# Side-chain swaps in a nanobody designed against a clostridial 8-oxo-dGTP diphosphatase

The target was 8-oxo-dGTP diphosphatase from Clostridia.

Target sequence: MKKEVFVSAGLIFENGKVFATRRGACKYPYVAHKYEFPGGKIERGESAQDCVKRELKEELDMDVKVGSLFAVERFEYPDFIINLSVYECERLSDFTLKEHEECAFFSPSELNESEFAPADKEILATIKRVFGE

Starting nanobody, numbered sequentially rather than by an antibody scheme: QVQLQESGGGLVQAGGSLRLSCAASGSNSRISAAGWYRQAPGKEREFVAGILSNGNSRYADSVKGRFTISRDNDTVYLQMNSLKPEDTAVYYCAAYILDYDVGVITDDYWGQGTQVTVSS

Backbone model:
């Protein structure tokens, strides 16, 4: 029986563009060096909203206001099942990469599924549909 | 279970206005993101406007300054002002909906379309 993980991530949309971060090396080759929405694993006793706020501070030194739930996805990877909750976030501060190898603001047309973690496929399609790209 | 219902289309003279509505129906539905597309006869479907739940929006260049997308919890609106004959098309609502009846699941939905005809 595959392990399930519960992850919360932030969708930051500014000036017509979506913020994403690129993972470095990791033990799962299917997500290594892929872009993703920044976030992390929900800890015991923590809400999904508090998780995304904590993770963005830890990973990026970024303060955010957490808004509405944007999307929920359940995706089966070879080694685990990810339960991903994505929240709209308003960035309140500058930020600095602390863990990721790259970051960028993408227009919806620049969101390339092959460059993103497989679990994000449906979220990317939704963003493109909503914003015409 | 969850359905999108479009309304507000019709015939209007050039320079006129119409307001389109798109509502999600279902006991525990919420629109997380939504947009409007249009398709004129013999043309490809094209993006018109999109909006997130926090109000962030985006417009096609051809409608900027004339159209305004807005929303409340269950309904998305498209205010169309200064209409031109080239705005004649079937307008489609698309929405990304949270369906609380089957858990927190996000799916894409499309309306059946509403005709807008702008006469000169």

All structures and outcomes below are computed predictions, and none has been tested experimentally.

## Ser32 to Tyr and Arg58 to Tyr

Swapping the binder's Ser32 and Arg58 to Tyr was predicted to hurt binding. In CDR1, Ser32 had hydrogen-bonded to the backbone of target Phe70, while Arg58 in CDR2 had packed against target Phe131 and formed a salt bridge with Glu133. The variant could not be placed reliably, and neither swap could be blamed individually.

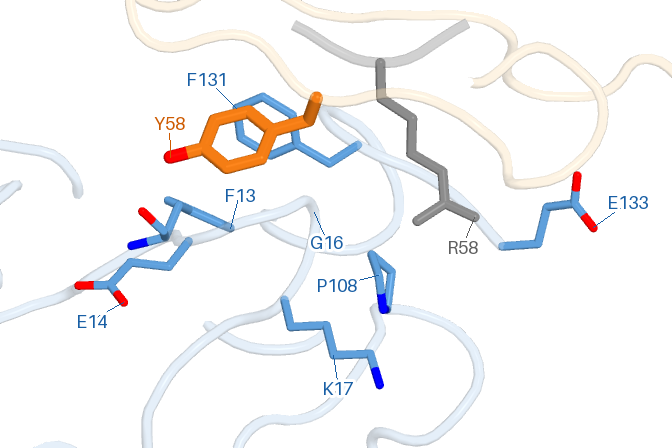
Arg58 to Tyr near target Phe131 and Glu133, with the old side chain gray, the new one orange and target residues blue. These views use one predicted model apiece and draw its polar contacts as dashes; the text counts only contacts that most of the models share.

## Gly50 to Asn

The binder bearing Gly50 to Asn was predicted to engage the target less tightly than the parent sequence. This CDR2 glycine had only grazed target Val130 and Phe131. Asn yielded no dependable complex, perhaps because there was little room for a side chain.

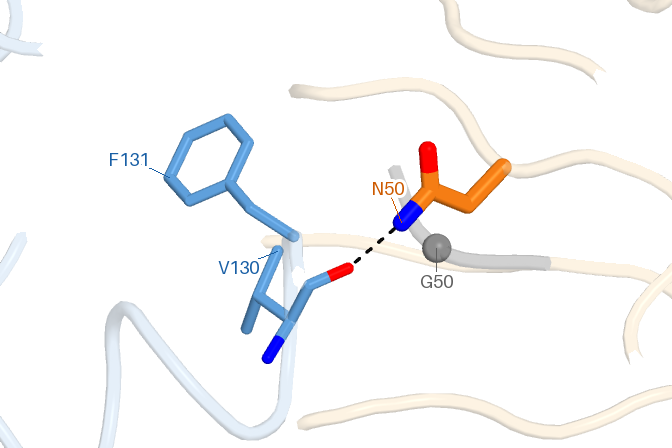
Gly50 to Asn beside target Val130 and Phe131.

## Arg58 to Tyr and Val104 to Tyr

Together, Arg58 to Tyr and Val104 to Tyr seemed to hurt predicted binding. Val104 in CDR3 had rested against target Val72, and the variant's position was uncertain. Both double swaps removed the charge that paired with target Glu133, a plausible shared cause, although Arg58 was never changed alone.

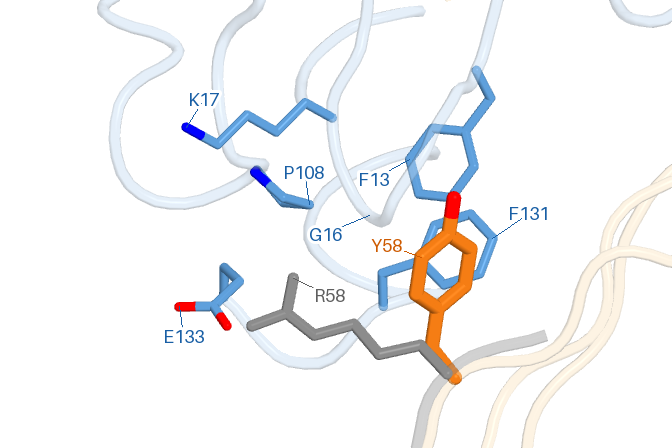
Arg58 to Tyr, laid onto the earlier design's pose, near target Phe131 and Glu133.

## Ala33 to Ser

If tested, Ala33 to Ser would be expected to fall behind the parent sequence. The CDR1 alanine had packed against target Val130, whereas Ser gave no convincing binding arrangement. Even an added hydroxyl may have been too bulky or polar for this spot.

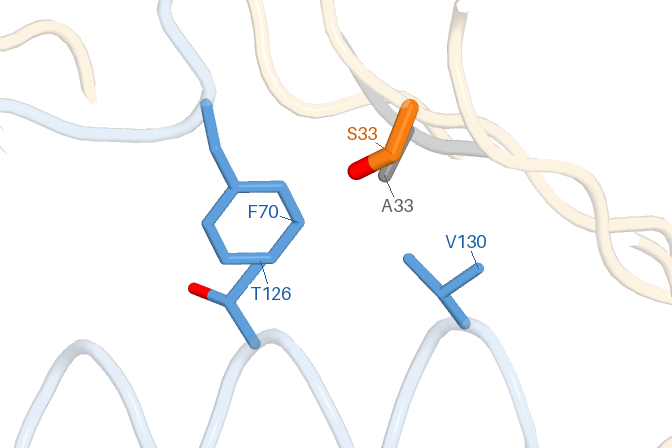
Ala33 to Ser near target Phe70, Thr126 and Val130.

## Gly50 to Ala

For Gly50 to Ala, the computed verdict was worse. The light contact with target Val130 and Phe131 gave way to an uncertain complex. Since Ala adds only a methyl group, space or backbone conformation seemed a likelier constraint than polarity.

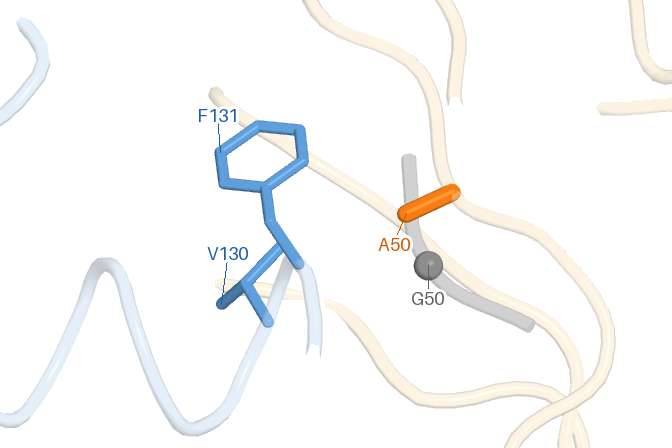
Gly50 to Ala beside target Val130 and Phe131.

## Ala33 to Asp

The Ala33 to Asp swap was predicted to weaken binding, and no reliable placement emerged. A carboxylate replaced the methyl that had met target Val130, probably adding both crowding and the cost of stripping water from a charge.

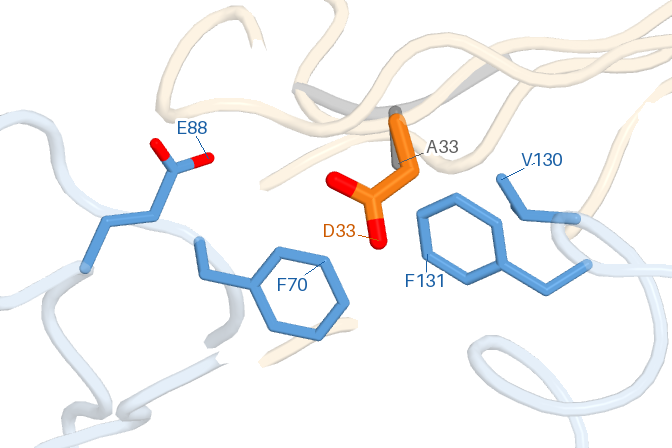
Ala33 to Asp, laid onto the earlier design's pose, near target Phe70, Val130 and Phe131.

## Gly50 to Gln

The binder bearing Gly50 to Gln was modelled as engaging the target less tightly than the parent sequence. Like Asn and Ala, Gln left the complex poorly defined. The apparent gap beside target Val130 and Phe131 was probably not a cavity that could be filled.

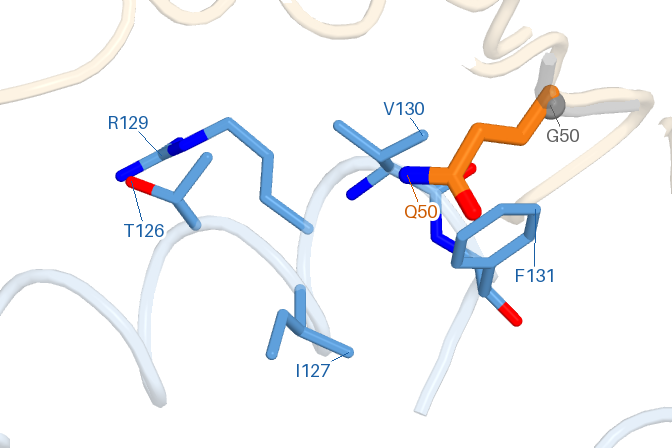
Gly50 to Gln, laid onto the earlier design's pose, near target Arg129, Val130 and Phe131.

## Asn54 to Leu and Thr106 to Ser

Asn54 to Leu with Thr106 to Ser seemed to help predicted binding greatly, and this design became the parent sequence. In CDR2, Leu54 gave up the asparagine's side-chain hydrogen bond to target Glu88 but kept the backbone bond, and extended its packing from Glu88 to Gly67 and Cys89. In CDR3, Ser106 preserved the threonine's bond to the backbone of target Val72 and also touched Ala71. Binder Leu52 lost contact with target Phe70. Broader nonpolar coverage by Leu54 might explain the gain, but neither swap was isolated.

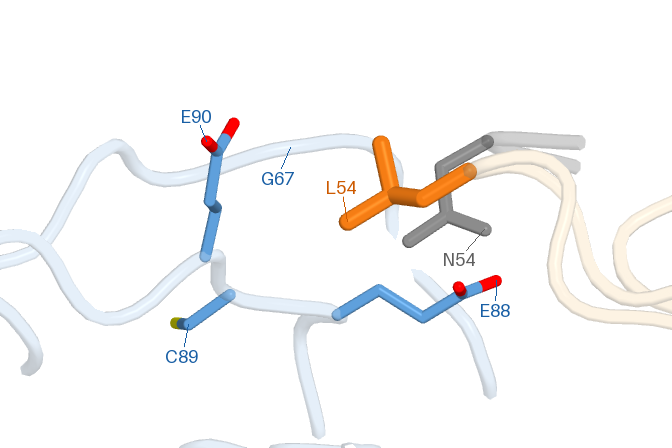
Asn54 to Leu near target Gly67, Glu88 and Cys89.

## Leu52 to Tyr

In a test, Leu52 to Tyr would be expected to finish far behind the parent sequence. The CDR2 leucine had nestled against target Phe13, Glu88 and Phe131. Tyr gave no trustworthy complex, suggesting that its large, rigid ring did not fit there.

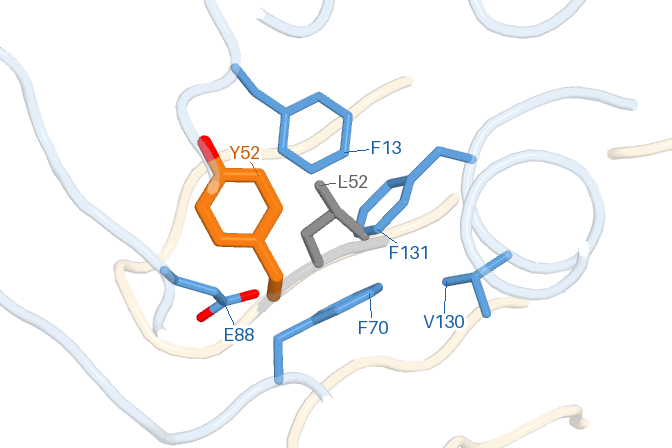
Leu52 to Tyr among target Phe13, Phe70, Glu88 and Phe131.

## Ser53 to Ile

The prediction for Ser53 to Ile was weaker binding. Ser53 in CDR2 had hydrogen-bonded to target Glu88 through both backbone and side chain. Ile retained the backbone bond and packed against target Ser68, but offered no polar group, which probably mattered beside a carboxylate.

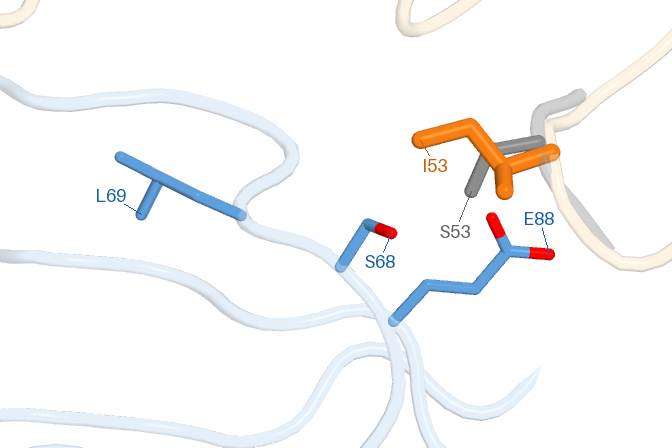
Ser53 to Ile near target Ser68 and Glu88.

## Leu52 to Val

The Leu52 to Val swap was predicted to be neutral for binding. Val reached the same target residues, Phe13, Glu88 and Phe131. Elsewhere, binder Arg30 gained a hydrogen bond to the backbone of target Leu69, and binder Ser106 left target Ala71. The site apparently tolerated shrinking better than enlargement, and Leu was retained.

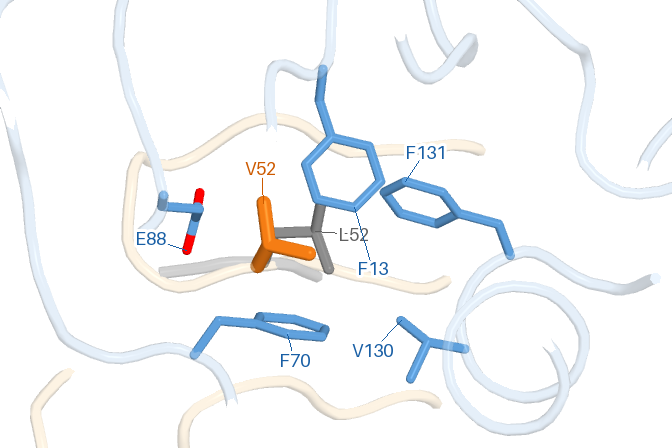
Leu52 to Val among target Phe13, Glu88 and Phe131.

## Ser106 to Met

The binder bearing Ser106 to Met was predicted to engage the target about as tightly as the parent sequence, which was kept. Met lost the hydrogen bond to target Val72 but packed against Ala71 and Thr126. Binder Ser32 and Tyr96 stopped packing against target Phe70 and Ala71, respectively, so gains and losses may have cancelled.

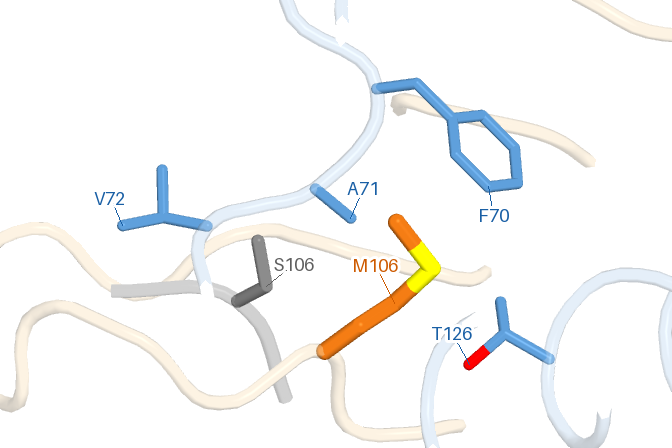
Ser106 to Met near target Ala71, Val72 and Thr126.

## Tyr96 to Phe

Tyr96 to Phe seemed not to matter for predicted binding and was not adopted. The CDR3 tyrosine had packed against target Phe70, Ala71 and Thr126 and hydrogen-bonded to Glu73. Phe, lacking the hydroxyl, lay against target Arg129 and Val130 instead. Binder Ser32 and Val104 lost their contacts, while binder Arg58 reached target Gly16 and Pro108, suggesting a shifted but comparable fit.

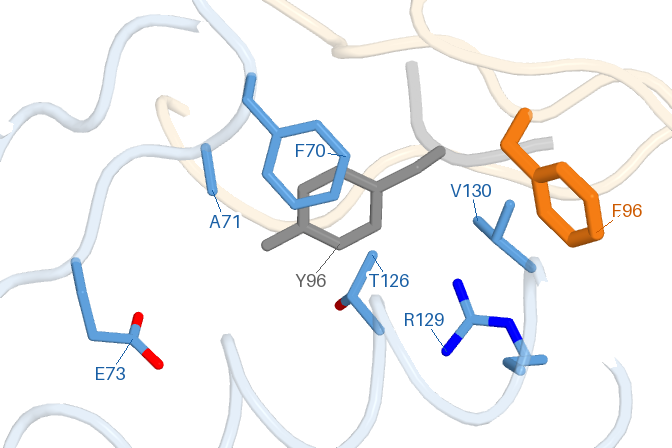
Tyr96 to Phe near target Ala71, Glu73, Arg129 and Val130.

## Asp108 to Thr

If tested, Asp108 to Thr would be expected to come out level with the parent sequence, so Asp stayed. This CDR3 residue exchanged its packing and salt bridge with target Arg129 for a hydrogen bond, suggesting that the charge was dispensable. Neighbouring contacts were redistributed: binder Tyr96 and Ser106 left target Ala71 as binder Leu98 reached it, and Ser106 lost its bond to target Val72.

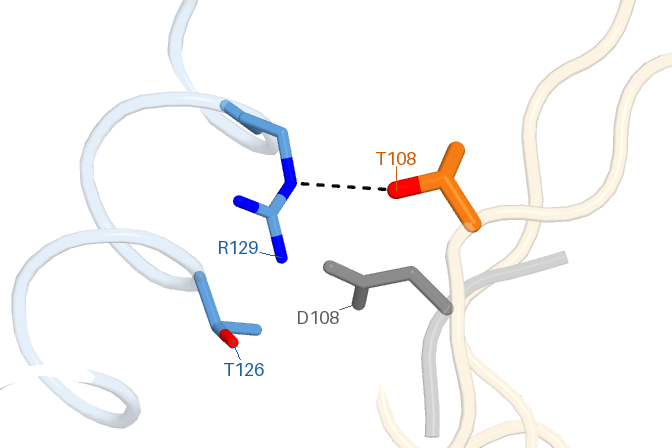
Asp108 to Thr near target Thr126 and Arg129.

## Ser53 to Asn

For Ser53 to Asn, the computed verdict was little difference, and Ser was kept. Asn maintained the backbone bond to target Glu88, while its side chain touched and hydrogen-bonded to target Ser68. The binder's Arg30 again bonded to target Leu69. Taken with the Ile result, this suggested that a polar side chain mattered more than its particular partner.

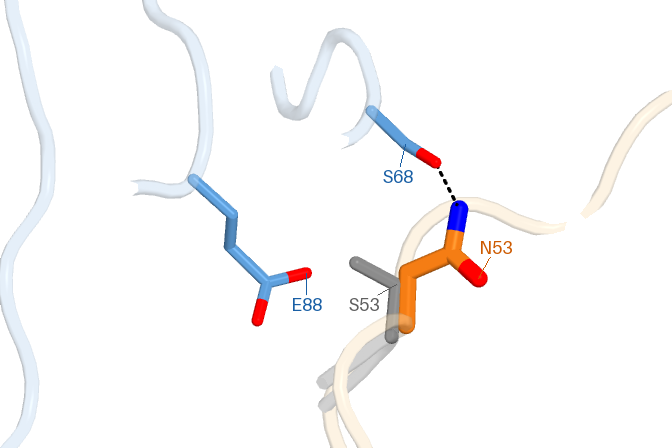
Ser53 to Asn near target Ser68 and Glu88.

## Ser106 to Arg

The Ser106 to Arg swap was predicted to leave binding about the same and was not carried forward. Arg abandoned target Ala71 and Val72 for a salt bridge with Glu73 and hydrogen bonds to Thr126 and the Glu122 backbone. Binder Tyr96 also lost contact with target Ala71. The new bonds may only have repaid those losses and the cost of immobilising a long side chain.

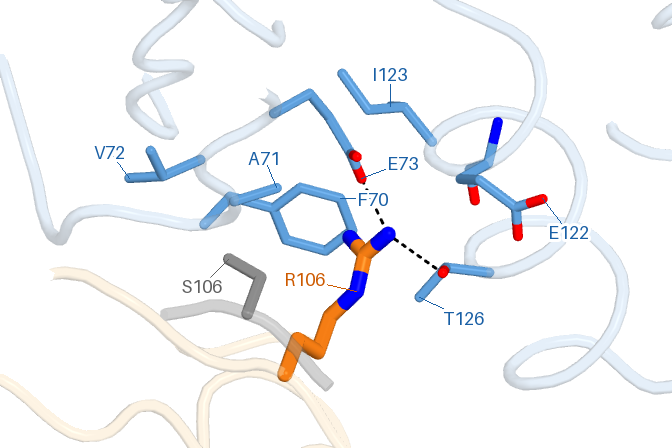
Ser106 to Arg near target Glu73, Glu122 and Thr126.

## Ala33 to Gly

The binder bearing Ala33 to Gly was predicted to engage the target more tightly than the parent sequence, which it replaced. Gly merely brushed target Val130, where Ala had packed. Binder Arg30 bonded to the backbone of target Leu69 and binder Ser106 left target Ala71, but both shifts had also accompanied the neutral Val52 design and did not explain the gain. Given the Ser and Asp results, relief of crowding was a reasonable inference.

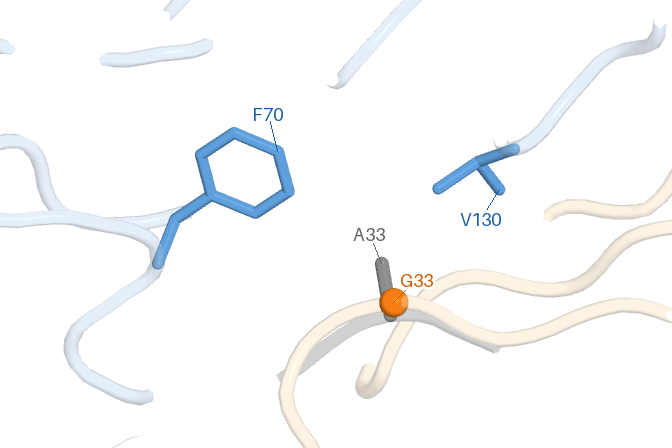
Ala33 to Gly near target Phe70 and Val130.

## Tyr96 to Lys

Tyr96 to Lys seemed to help predicted binding greatly and was adopted. Lys packed against target Ala71 and Thr126, just as Tyr had in the parent sequence, and formed no salt bridge. Elsewhere, binder Asn56 hydrogen-bonded to the backbone of target Phe13, binder Asp108 bonded to target Thr126, and binder Ala94 met target Arg129. A slim, flexible chain may have let the surfaces settle better than either aromatic ring did, although its own contacts did not account for the improvement.

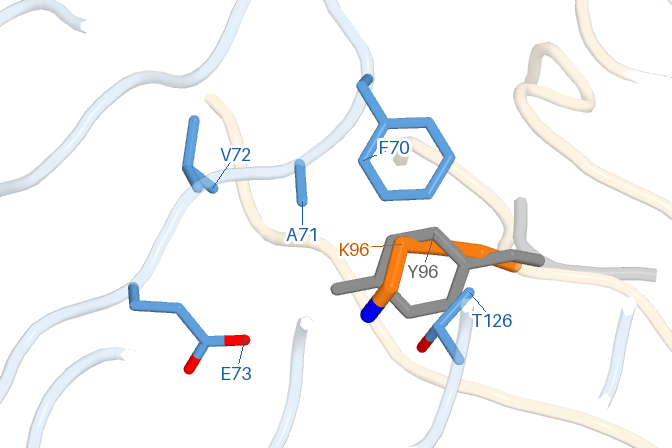
Tyr96 to Lys near target Ala71, Glu73 and Thr126.

## What the predictions favored

The best design overall combined Ala33 to Gly, Asn54 to Leu, Tyr96 to Lys and Thr106 to Ser. Its interface was modelled with confidence, and its predicted binding was far better than that of the starting nanobody.

Final sequence: QVQLQESGGGLVQAGGSLRLSCAASGSNSRISGAGWYRQAPGKEREFVAGILSLGNSRYADSVKGRFTISRDNDTVYLQMNSLKPEDTAVYYCAAKILDYDVGVISDDYWGQGTQVTVSS

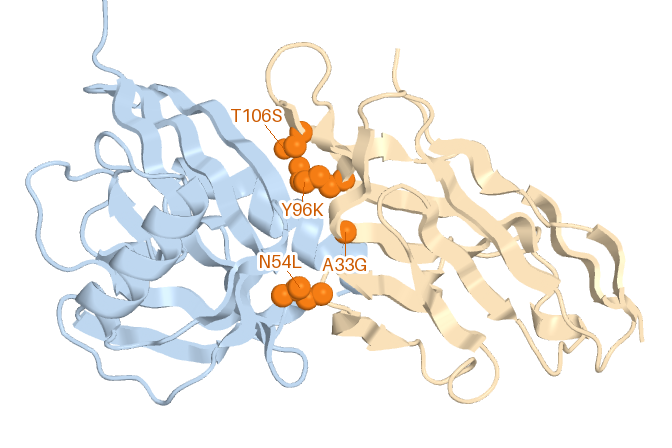
The final complex, with the target pale blue, the binder pale orange and side chains that differ from the start as orange spheres.

In the binder's CDR2, the predictions favored a modest aliphatic residue at 52 against target Phe13 and Phe131, a small polar residue at 53 beside target Glu88, and Leu at 54, though only in combination with Ser106. In CDR3, they preferred Lys to an aromatic ring at 96, against target Ala71 and Thr126. Position 106 accepted Ser, Met or Arg, and 108 accepted Asp or Thr.

Hydrogen bonds from binder Arg30, Ser32, Tyr37, Asn56 and Ser106 to the target backbone also carried the final interface. So did packing by binder Phe47 against target Phe131, Leu98 against Leu69, Val104 against Val72 and Trp110 against Arg129, although these contacts were not probed individually.

Near target Val130, the predictions favored glycine at both binder positions 33 and 50. They argued against adding side-chain bulk at either, against Tyr at 52 or Ile at 53 and, less certainly, against giving up the salt bridge between binder Arg58 and target Glu133.